Student: The target is UPF0235 protein ENP62_00540.
Target sequence: MVRVRVRVKPGSAKNQVVRNPDGSLTVAVREPPVEGRANRAAAEMLATFFRVPKSAVRLVAGARSRQKVYDIGV
Starting nanobody, numbered sequentially along its chain: QVQLAESGGGLVQPGGSLRLSCSASGGTFIFLSMGWYRQAPGKQRELVASIINVFGDITNYADSVKGRFTISRDNVEKRVYLEMNNLKPEDTAVYYCNAIEGITEYWGQGTQVTVSS

The predicted pose of the binder on its target:
């Protein structure tokens, strides 16, 4: 299990996972910040990036914030 | 667009060693999630090892290869390696390099590893 700090960047031109200098991840998604679409896209990108099922990606903090904390069951 | 090319496969006796190499071009290499998969005849493709550049390198291995295989990456040469030691006949498969950029997966063409006496 790995705990990661994630900044979600909605409405981006490109889907991308970028490592920030402070050790957090920026998860850029093409989905807009509407009705949880960006949040669902970010969770799916994390699952793909870490090569785990979506069920192994657990949001543990920041549900209503672009600054989130996830547990990843690697 | 990311392009991947594997090398280093071959025929080896049980207990032997091989080192697979995967070169990556395109994309931004340090942001790629890299992995090795294998597919034996009649079986589904399975993840063997992965390496992700988050707070240093995070590695993960299939249980069947733990302690025998080591994944590593060279960010300057844009290569990922799979060092395979104490090889067994069960390791016989086509090995594929895989890269993930965002939600997009890229695959190499594969390299054959055959472990036989």
């Amino acid at each position: 299990m790995v705990r990661v700090r994630v900044r979600v960047k909605p409405g981006s031109a490109k889907n991308q996972v970028v490592r920030n200098p402070d050790g957090s991840l920026t998860v850029a998604v093409r989905e807009p910040p509407v009705e949880g679409r960006a949040n669902r896209a970010a969770a799916e990108m994390l699952a793909t990036f870490f090569r785990v099922p979506k069920s192994a990606v657990r949001l543990v903090a920041g549900a209503r914030s672009r600054q989130k904390v996830y547990d990843i069951g690697v | 667009q990311v392009q991947l090319a594997e090398s280093g496969g071959g025929l080896v006796q049980p207990g032997g060693s091989l080192r697979l190499s995967c070169s990556a071009s395109g994309g931004t290499f340090i942001f790629l999630s890299m992995g090795w998969y294998r597919q034996a005849p009649g079986k589904q493709r399975e993840l063997v090892a992965s390496i992700i550049n988050v707070f240093g390198d995070i590695t993960n291995y299939a249980d069947s290869v733990k302690g025998r295989f080591t994944i590593s990456r060279d960010n300057v040469e844009k290569r990922v390696y799979l060092e395979m030691n104490n090889l067994k006949p069960e390791d016989t498969a086509v090995y594929y390099c895989n890269a993930i950029e965002g939600i997009t997966e890229y695959w190499g063409q594969g390299t054959q590893v055959t472990v036989s006496s």
Every statement about binding here rests on computed interface scores, not on laboratory measurements.
The first mutant puts valine in place of Ser33 and glutamate in place of Gly102. Ser33, in CDR1, hydrogen-bonds through its side chain to the backbone of target Phe49, rests against that ring, and bonds to target Arg51 through both backbone and side chain. Gly102, in CDR3, only grazes target Asn15, Gln16, Met45 and Thr48. What happens?

Tutor: This mutant is predicted to be a weaker binder, so the starting design stays the incumbent. The model finds no reliable placement for it, so there are no new contacts to read. One plausible reason is that valine's side chain cannot hydrogen-bond as serine's does, though the edits are not separated.

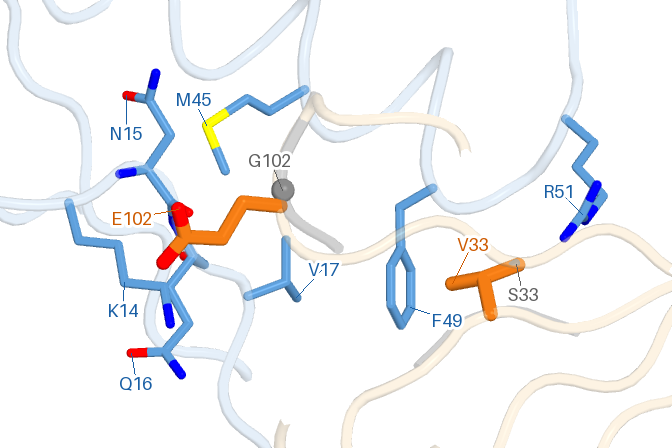
Glutamate in place of Gly102 and valine in place of Ser33, overlaid on the earlier pose near target Lys14, Phe49 and Arg51; old side chains are gray, new ones orange, target residues blue. Throughout, dashed lines are the polar contacts of just the one model drawn; the text counts only contacts that most of the models share.

Student: Next, tryptophan in place of Gly35 and valine in place of Ile52. Gly35, in CDR1, lightly touches target Arg51; Ile52, in CDR2, lies against target Phe49 and Phe50. Does the interface tolerate both?

Tutor: It scores below the incumbent, which is kept. Again the pose is unreliable, so the contacts can't say why. Tryptophan is far bulkier than glycine, and crowding beside Arg51 is a reasonable suspicion.

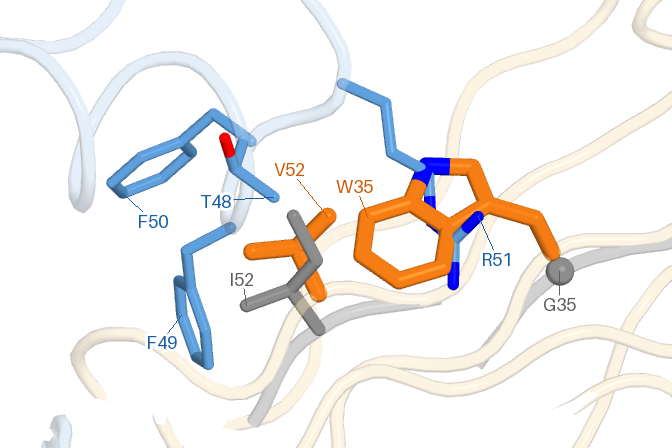
Valine in place of Ile52 and tryptophan in place of Gly35, overlaid on the earlier pose near target Phe49, Phe50 and Arg51.

Student: Now histidine in place of Phe31 and methionine in place of Ile103. Phe31, in CDR1, sits against target Val18, and Ile103, in CDR3, against target Met45.

Tutor: The model expects stronger binding, and both edits carry forward in a new incumbent. His31 keeps the Val18 contact, while Met103 reaches Asn15 and Thr48 as well as Met45. The longer, flexible methionine probably covers more surface, but the pair was tried together, so neither edit can claim the gain.

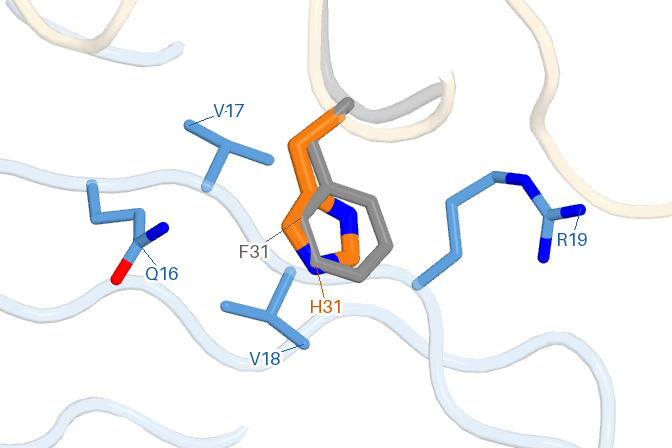
Histidine in place of Phe31, near target Val17, Val18 and Arg19.

Student: With those in place, the next mutant has valine in place of Ile52 and leucine in place of Val54, both in CDR2. Ile52 still covers target Phe49 and Phe50; Val54 lies against target Leu25 and Phe50.

Tutor: This one scores above the incumbent and replaces it, with both edits kept. Val52 holds both phenylalanines. Leu54 keeps its two contacts, adds target Val4, and its backbone hydrogen-bonds to target Arg19. Leucine's extra bulk likely suits this greasy patch, though the score belongs to the pair.

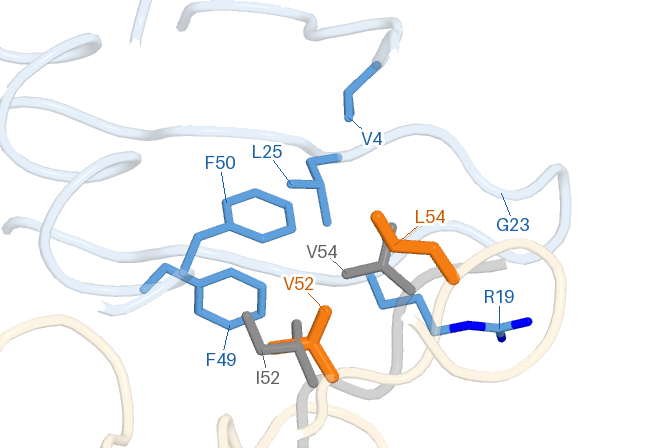
Leucine in place of Val54 and valine in place of Ile52, near target Val4, Arg19, Leu25, Phe49 and Phe50.

Student: Then proline in place of Leu32 and leucine in place of Ile100. Leu32, in CDR1, has no lasting contact with the target; Ile100, in CDR3, rests on target Thr48 and Arg51.

Tutor: Binding is predicted to weaken, so neither edit is kept. The nanobody shifts to a different pose, where Pro32 and Leu100 both lie against Phe49, and residue 100 loses Thr48 and Arg51. That changed pose may be the cost, but the contacts don't settle it.

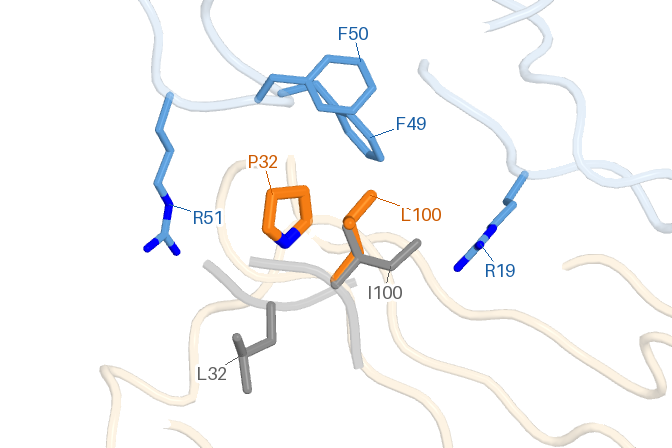
Leucine in place of Ile100 and proline in place of Leu32, near target Arg19, Phe49, Phe50 and Arg51.

Student: Suppose the same two edits, proline in place of Leu32 and leucine in place of Ile100, are joined by aspartate in place of Gly102, which still only brushes target Asn15 and Gln16?

Tutor: The triple mutant is more likely to bind than the incumbent, by the model, and all three edits carry forward. Asp102 forms a salt bridge with target Lys14, Pro32 rests on Arg19 and Phe49, and Leu100 keeps Thr48. Met103 also gains Val17, while His31 loses Val18. Since the previous mutant differs only at 102, aspartate appears to make the difference in this setting, plausibly through its charge opposite lysine.

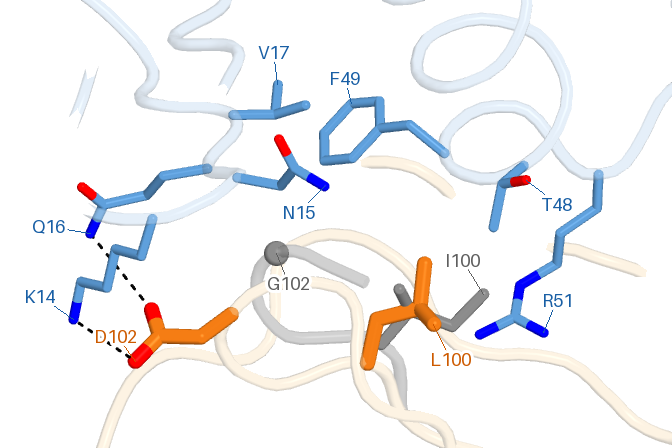
Aspartate in place of Gly102 and leucine in place of Ile100, near target Lys14, Thr48 and Arg51.

Student: What about serine in place of Gly35 and valine in place of Leu100? Gly35 just touches target Arg51, and Leu100 lies on target Thr48.

Tutor: A large drop is predicted, and the incumbent stands. No dependable pose emerges. Valine is shorter than leucine and serine bulkier than glycine, so either could contribute; the result doesn't say which.

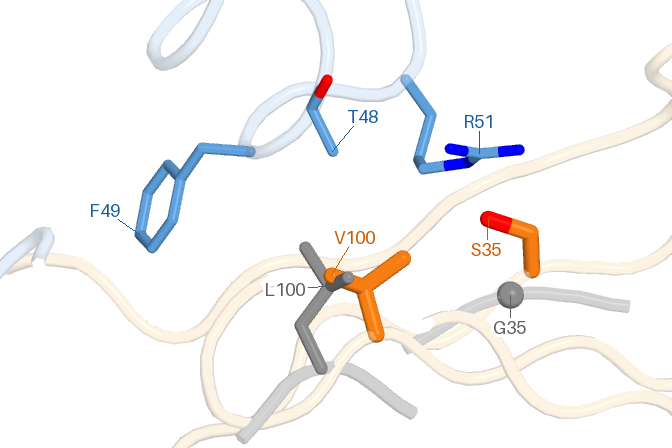
Valine in place of Leu100 and serine in place of Gly35, near target Thr48, Phe49 and Arg51.

Student: Next come tyrosine in place of Pro32 and aspartate in place of Asn98. Pro32 rests on target Arg19 and Phe49. Asn98, in CDR3, hydrogen-bonds to target Arg51 through both its backbone and its side chain.

Tutor: The mutant is expected to be a weaker binder, and is dropped. Asp98 does make a salt bridge with Arg51, but the hydrogen bonds from Asn98 and from framework Tyr37 to that arginine are gone, and Tyr32 holds nothing on the target. An added charge pair seemingly doesn't repay the lost network.

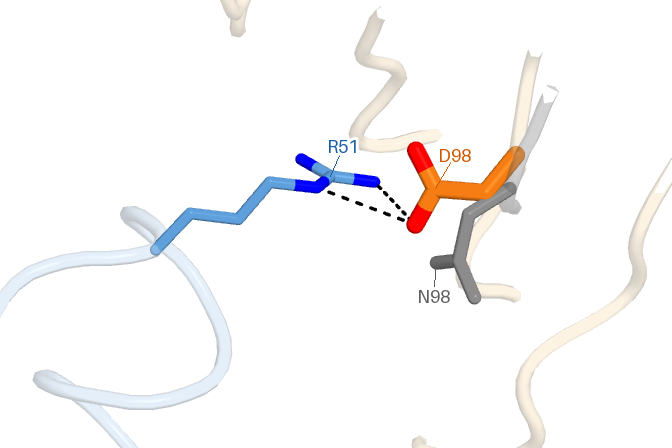
Aspartate in place of Asn98, beside target Arg51.

Student: Consider two aromatic edits in CDR2: phenylalanine in place of Val52, which covers target Phe49 and Phe50, and tyrosine in place of Asn53, whose side chain hydrogen-bonds to target Arg19.

Tutor: Predicted binding falls far below the incumbent's, so that design remains. Phe52 keeps Phe50 and finds Val74 but leaves Phe49, and Tyr53 only skims Arg19. Nearby, Pro32 loses both its contacts and Ser33 its bond to the Phe49 backbone. The larger rings probably disturb a close fit.

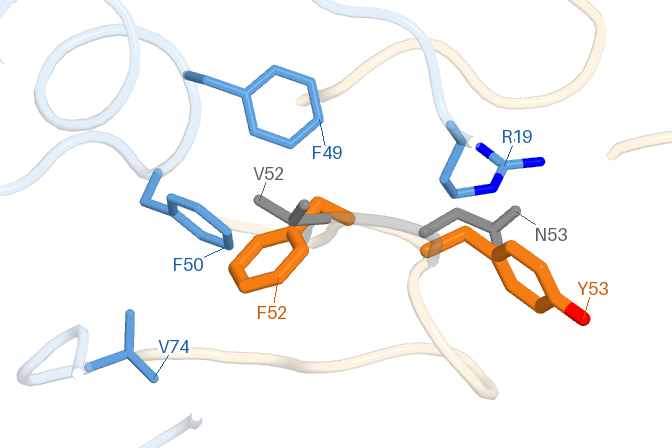
Phenylalanine in place of Val52 and tyrosine in place of Asn53, near target Arg19, Phe49, Phe50 and Val74.

Student: Staying in CDR2, glutamate goes in place of Leu54 and threonine in place of Phe55. Leu54 covers target Arg19, Leu25 and Phe50; Phe55 sits on target Gly23.

Tutor: Much weaker binding is predicted, and neither edit survives. Glu54 gains a salt bridge with Arg19 but gives up Leu25 and Phe50, and Thr55 holds no lasting contact. A charged side chain is likely a poor trade for leucine beside those greasy residues.

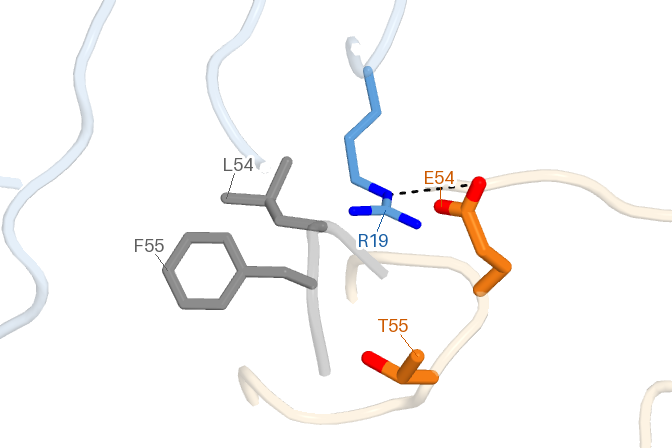
Glutamate in place of Leu54 and threonine in place of Phe55, near target Arg19.

Student: Does an acid fare differently one position earlier? This mutant has aspartate in place of Asn53, which hydrogen-bonds to target Arg19, and glycine in place of Phe55, which rests on target Gly23.

Tutor: By the model, it is about as likely to bind as the incumbent, which is retained. Asp53 forms a salt bridge with Arg19, and Gly55 only brushes that residue. Pro32 loses Arg19, and the Asn98 backbone loses its bond to Arg51. Gains and losses may simply cancel.

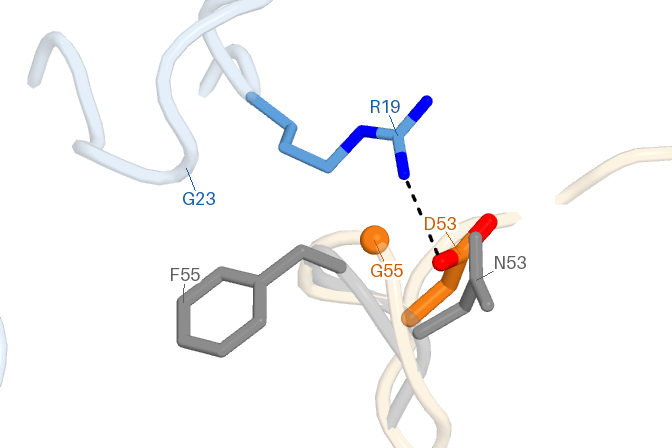
Glycine in place of Phe55 and aspartate in place of Asn53, near target Arg19 and Gly23.

Student: Now aspartate in place of Pro32, which touches target Arg19 and Phe49, with phenylalanine in place of Leu54, which covers target Arg19, Leu25 and Phe50.

Tutor: The prediction barely moves, so the incumbent stays. Asp32 pairs with Arg19 and keeps Phe49, while Phe54 spreads over Val2, Val4, Leu25 and Phe50. Asn53 loses its bond to Arg19. This greasy patch seems to accept an aromatic at 54, but more contacts bring no clear gain.

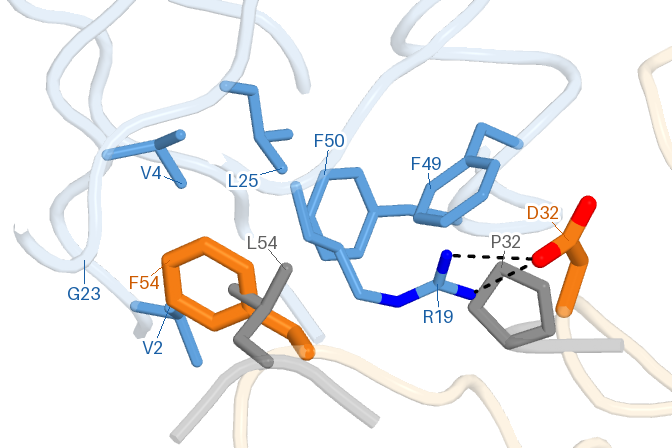
Phenylalanine in place of Leu54 and aspartate in place of Pro32, near target Val2, Val4, Arg19, Leu25 and Phe50.

Student: Next, phenylalanine in place of Ile30, a CDR1 residue without lasting contact, and leucine in place of Val52, which covers target Phe49 and Phe50.

Tutor: The mutant scores far below the incumbent and is discarded. Leu52 still covers both phenylalanines, and Phe30 merely grazes Arg19. Ser33 no longer rests on Phe49, Asn53 loses Arg19, and Leu54 loses Leu25. The extra bulk may push neighbors out of place, though the contacts don't show which edit is to blame.

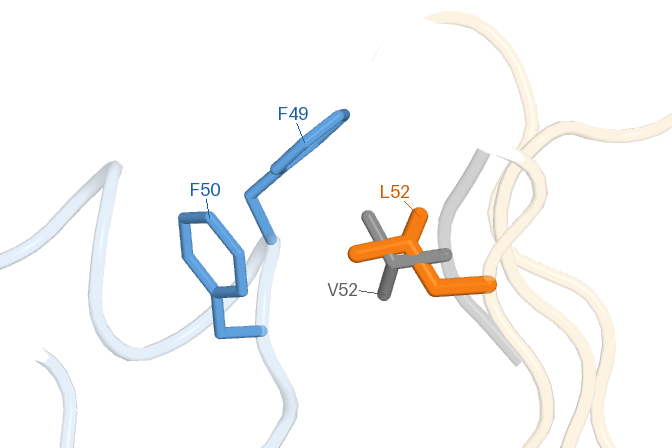
Leucine in place of Val52, near target Phe49 and Phe50.

Student: Two small edits follow: alanine in place of Gly35 and alanine in place of Ser50, in CDR2. Gly35 lightly touches target Arg51, and Ser50 rests against it.

Tutor: No real change is predicted, and the incumbent holds its place. Both alanines lie against Arg51. Framework Asn60 gains a side-chain bond to the Arg51 backbone, while the Asn98 backbone loses its own bond to that arginine. Alanine is small enough, it seems, to fit at either position.

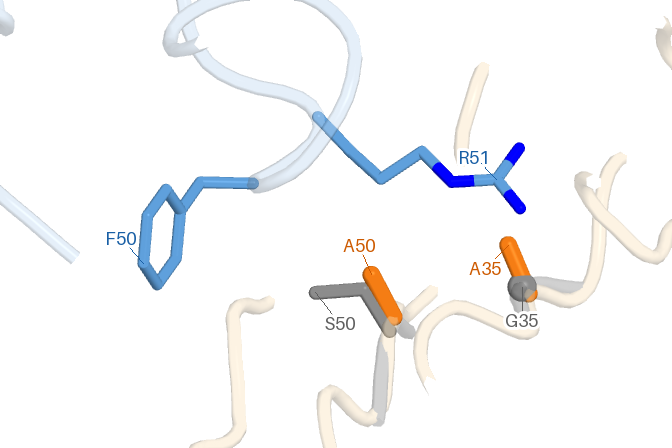
Alanine in place of Ser50 and alanine in place of Gly35, near target Phe50 and Arg51.

Student: Then tyrosine in place of Phe55, which sits on target Gly23, and isoleucine in place of Met103, which covers target Asn15, Val17, Met45 and Thr48.

Tutor: It is less likely to bind, by the model, so Phe55 and Met103 remain. Tyr55 keeps Gly23, but Ile103 is left with Met45 alone. The shorter, branched side chain probably covers less of the target, which fits the earlier exchange here, though each time another edit came along.

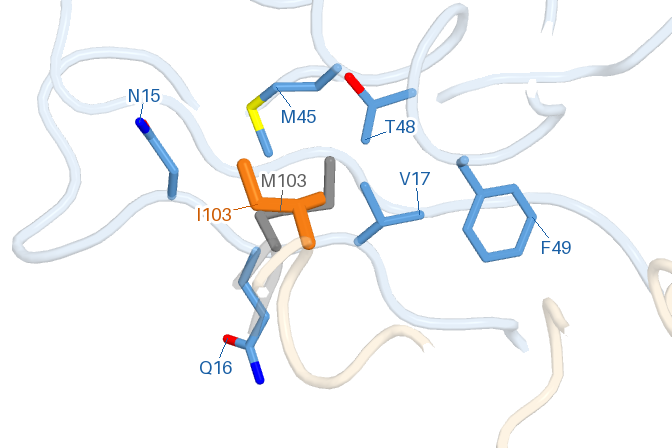
Isoleucine in place of Met103, near target Asn15, Val17, Met45 and Thr48.

Student: What of tryptophan in place of Ser33, with its bonds to target Phe49 and Arg51, and glutamine in place of Ala99, a CDR3 residue that just touches target Arg51?

Tutor: Binding is predicted to weaken greatly, and the incumbent continues. The model can't place this mutant dependably. Both new side chains are much larger, so crowding is a fair guess.

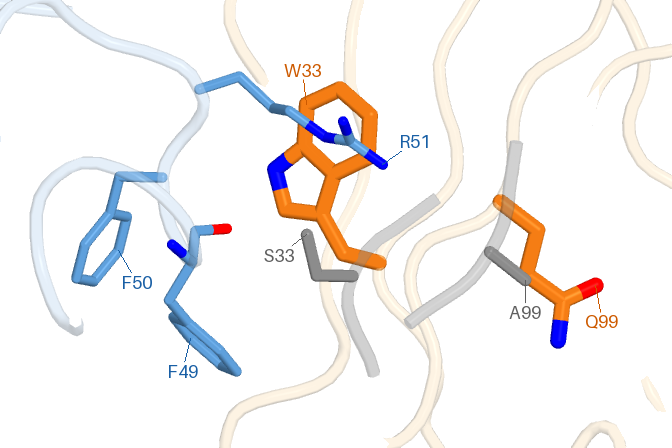
Tryptophan in place of Ser33 and glutamine in place of Ala99, near target Phe49, Phe50 and Arg51.

Student: A triple mutant comes next: glycine in place of Ser50, which rests on target Arg51; isoleucine in place of Leu54, which covers target Arg19, Leu25 and Phe50; and aspartate in place of Leu100, which lies on target Thr48.

Tutor: The model expects a far weaker binder, so all three edits are rejected. There is no trustworthy pose. Swapping greasy Leu100 for a charged residue is one likely problem, but the three effects can't be separated.

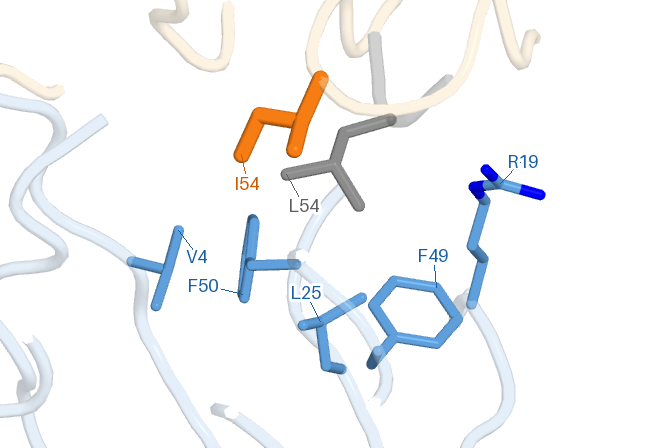
Isoleucine in place of Leu54, near target Val4, Arg19, Leu25, Phe49 and Phe50.

Student: Glycine in place of Phe55 returns, this time with glutamate in place of Asn53. Asn53 hydrogen-bonds to target Arg19, and Phe55 rests on target Gly23.

Tutor: This pair is predicted to strengthen binding, and both edits enter a new incumbent. The contacts don't explain it: Glu53 only skims Arg19, Gly55 touches nothing lasting, and Leu54 loses Phe50. Beside the earlier aspartate version, glutamate looks like the better acid at 53.

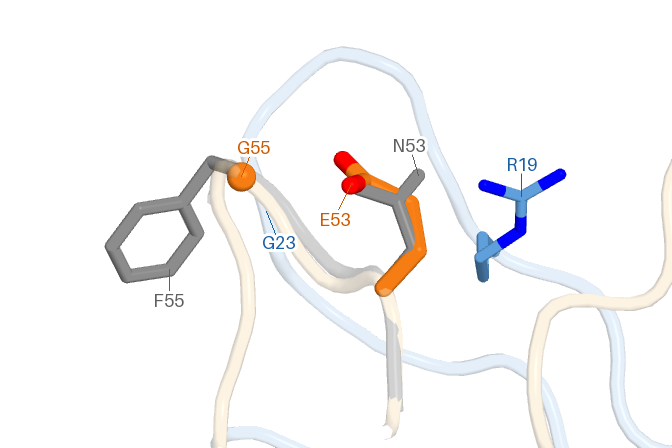
Glycine in place of Phe55 and glutamate in place of Asn53, near target Arg19 and Gly23.

Student: On that background, aspartate goes in place of Ile30, which grazes target Arg19, and tryptophan in place of Thr59, a CDR2 residue with no lasting contact.

Tutor: The mutant scores level with the incumbent, so neither edit is adopted. Asp30 forms a salt bridge with Arg19, Trp59 barely reaches Val74, and Asn98 now rests on Arg51. One more charge pair at Arg19 seems to add little.

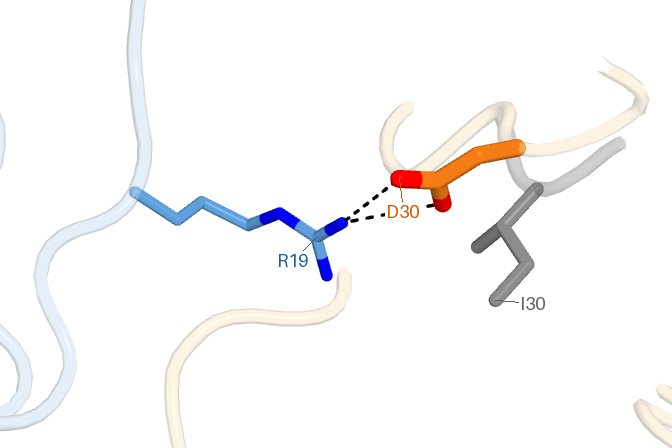
Aspartate in place of Ile30, near target Arg19.

Student: Which design finishes as the overall best?

Tutor: The mutant with Glu53 and Gly55, which also carries His31, Pro32, Val52, Leu54, Leu100, Asp102 and Met103. It is predicted to bind far more strongly than the starting design.
Final sequence: QVQLAESGGGLVQPGGSLRLSCSASGGTFIHPSMGWYRQAPGKQRELVASIVELGGDITNYADSVKGRFTISRDNVEKRVYLEMNNLKPEDTAVYYCNALEDMTEYWGQGTQVTVSS

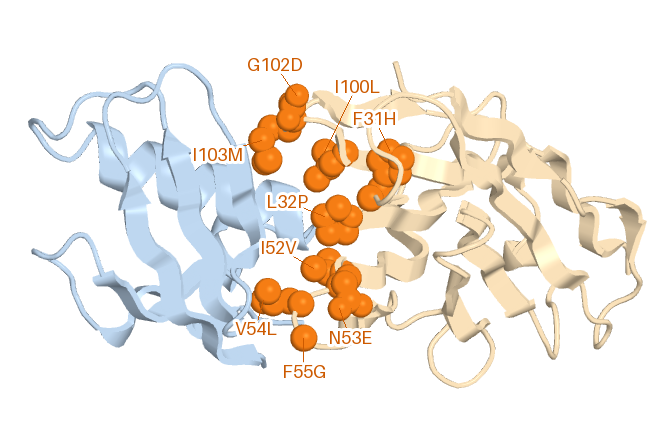
The whole final complex, target pale blue and nanobody pale orange, with side chains that differ from the start as orange spheres.

Student: So what does this target want from a binder?

Tutor: The predictions favor a greasy center flanked by polar and charged contacts. Val52 covers target Phe49 and Phe50, and both larger replacements coincide with large losses. Leu54 lies near Val4 and Leu25: phenylalanine there holds level, while glutamate and isoleucine appear in much weaker mutants. Leu100 on Thr48 and Met103 on Val17, Met45 and Thr48 complete the greasy contacts.

Around target Arg51, the predictions favor keeping Ser33 and Asn98, whose hydrogen bonds no tested replacement matches. Residue 35 should stay small: alanine passes, but tryptophan and serine appear in failed pairs. At 102, aspartate facing Lys14 has the clearest support, because one comparison isolates it.

Arg19 is the caution. Acids at 30, 32 and 53 can pair with it without a clear gain, and Glu53 helps without a firm contact. So avoid bulk at 33, 35 and 52, avoid charge at 54 and 100, and don't count a new salt bridge as a gain in itself. Most of these edits were tested in company, so the advice about single positions remains tentative.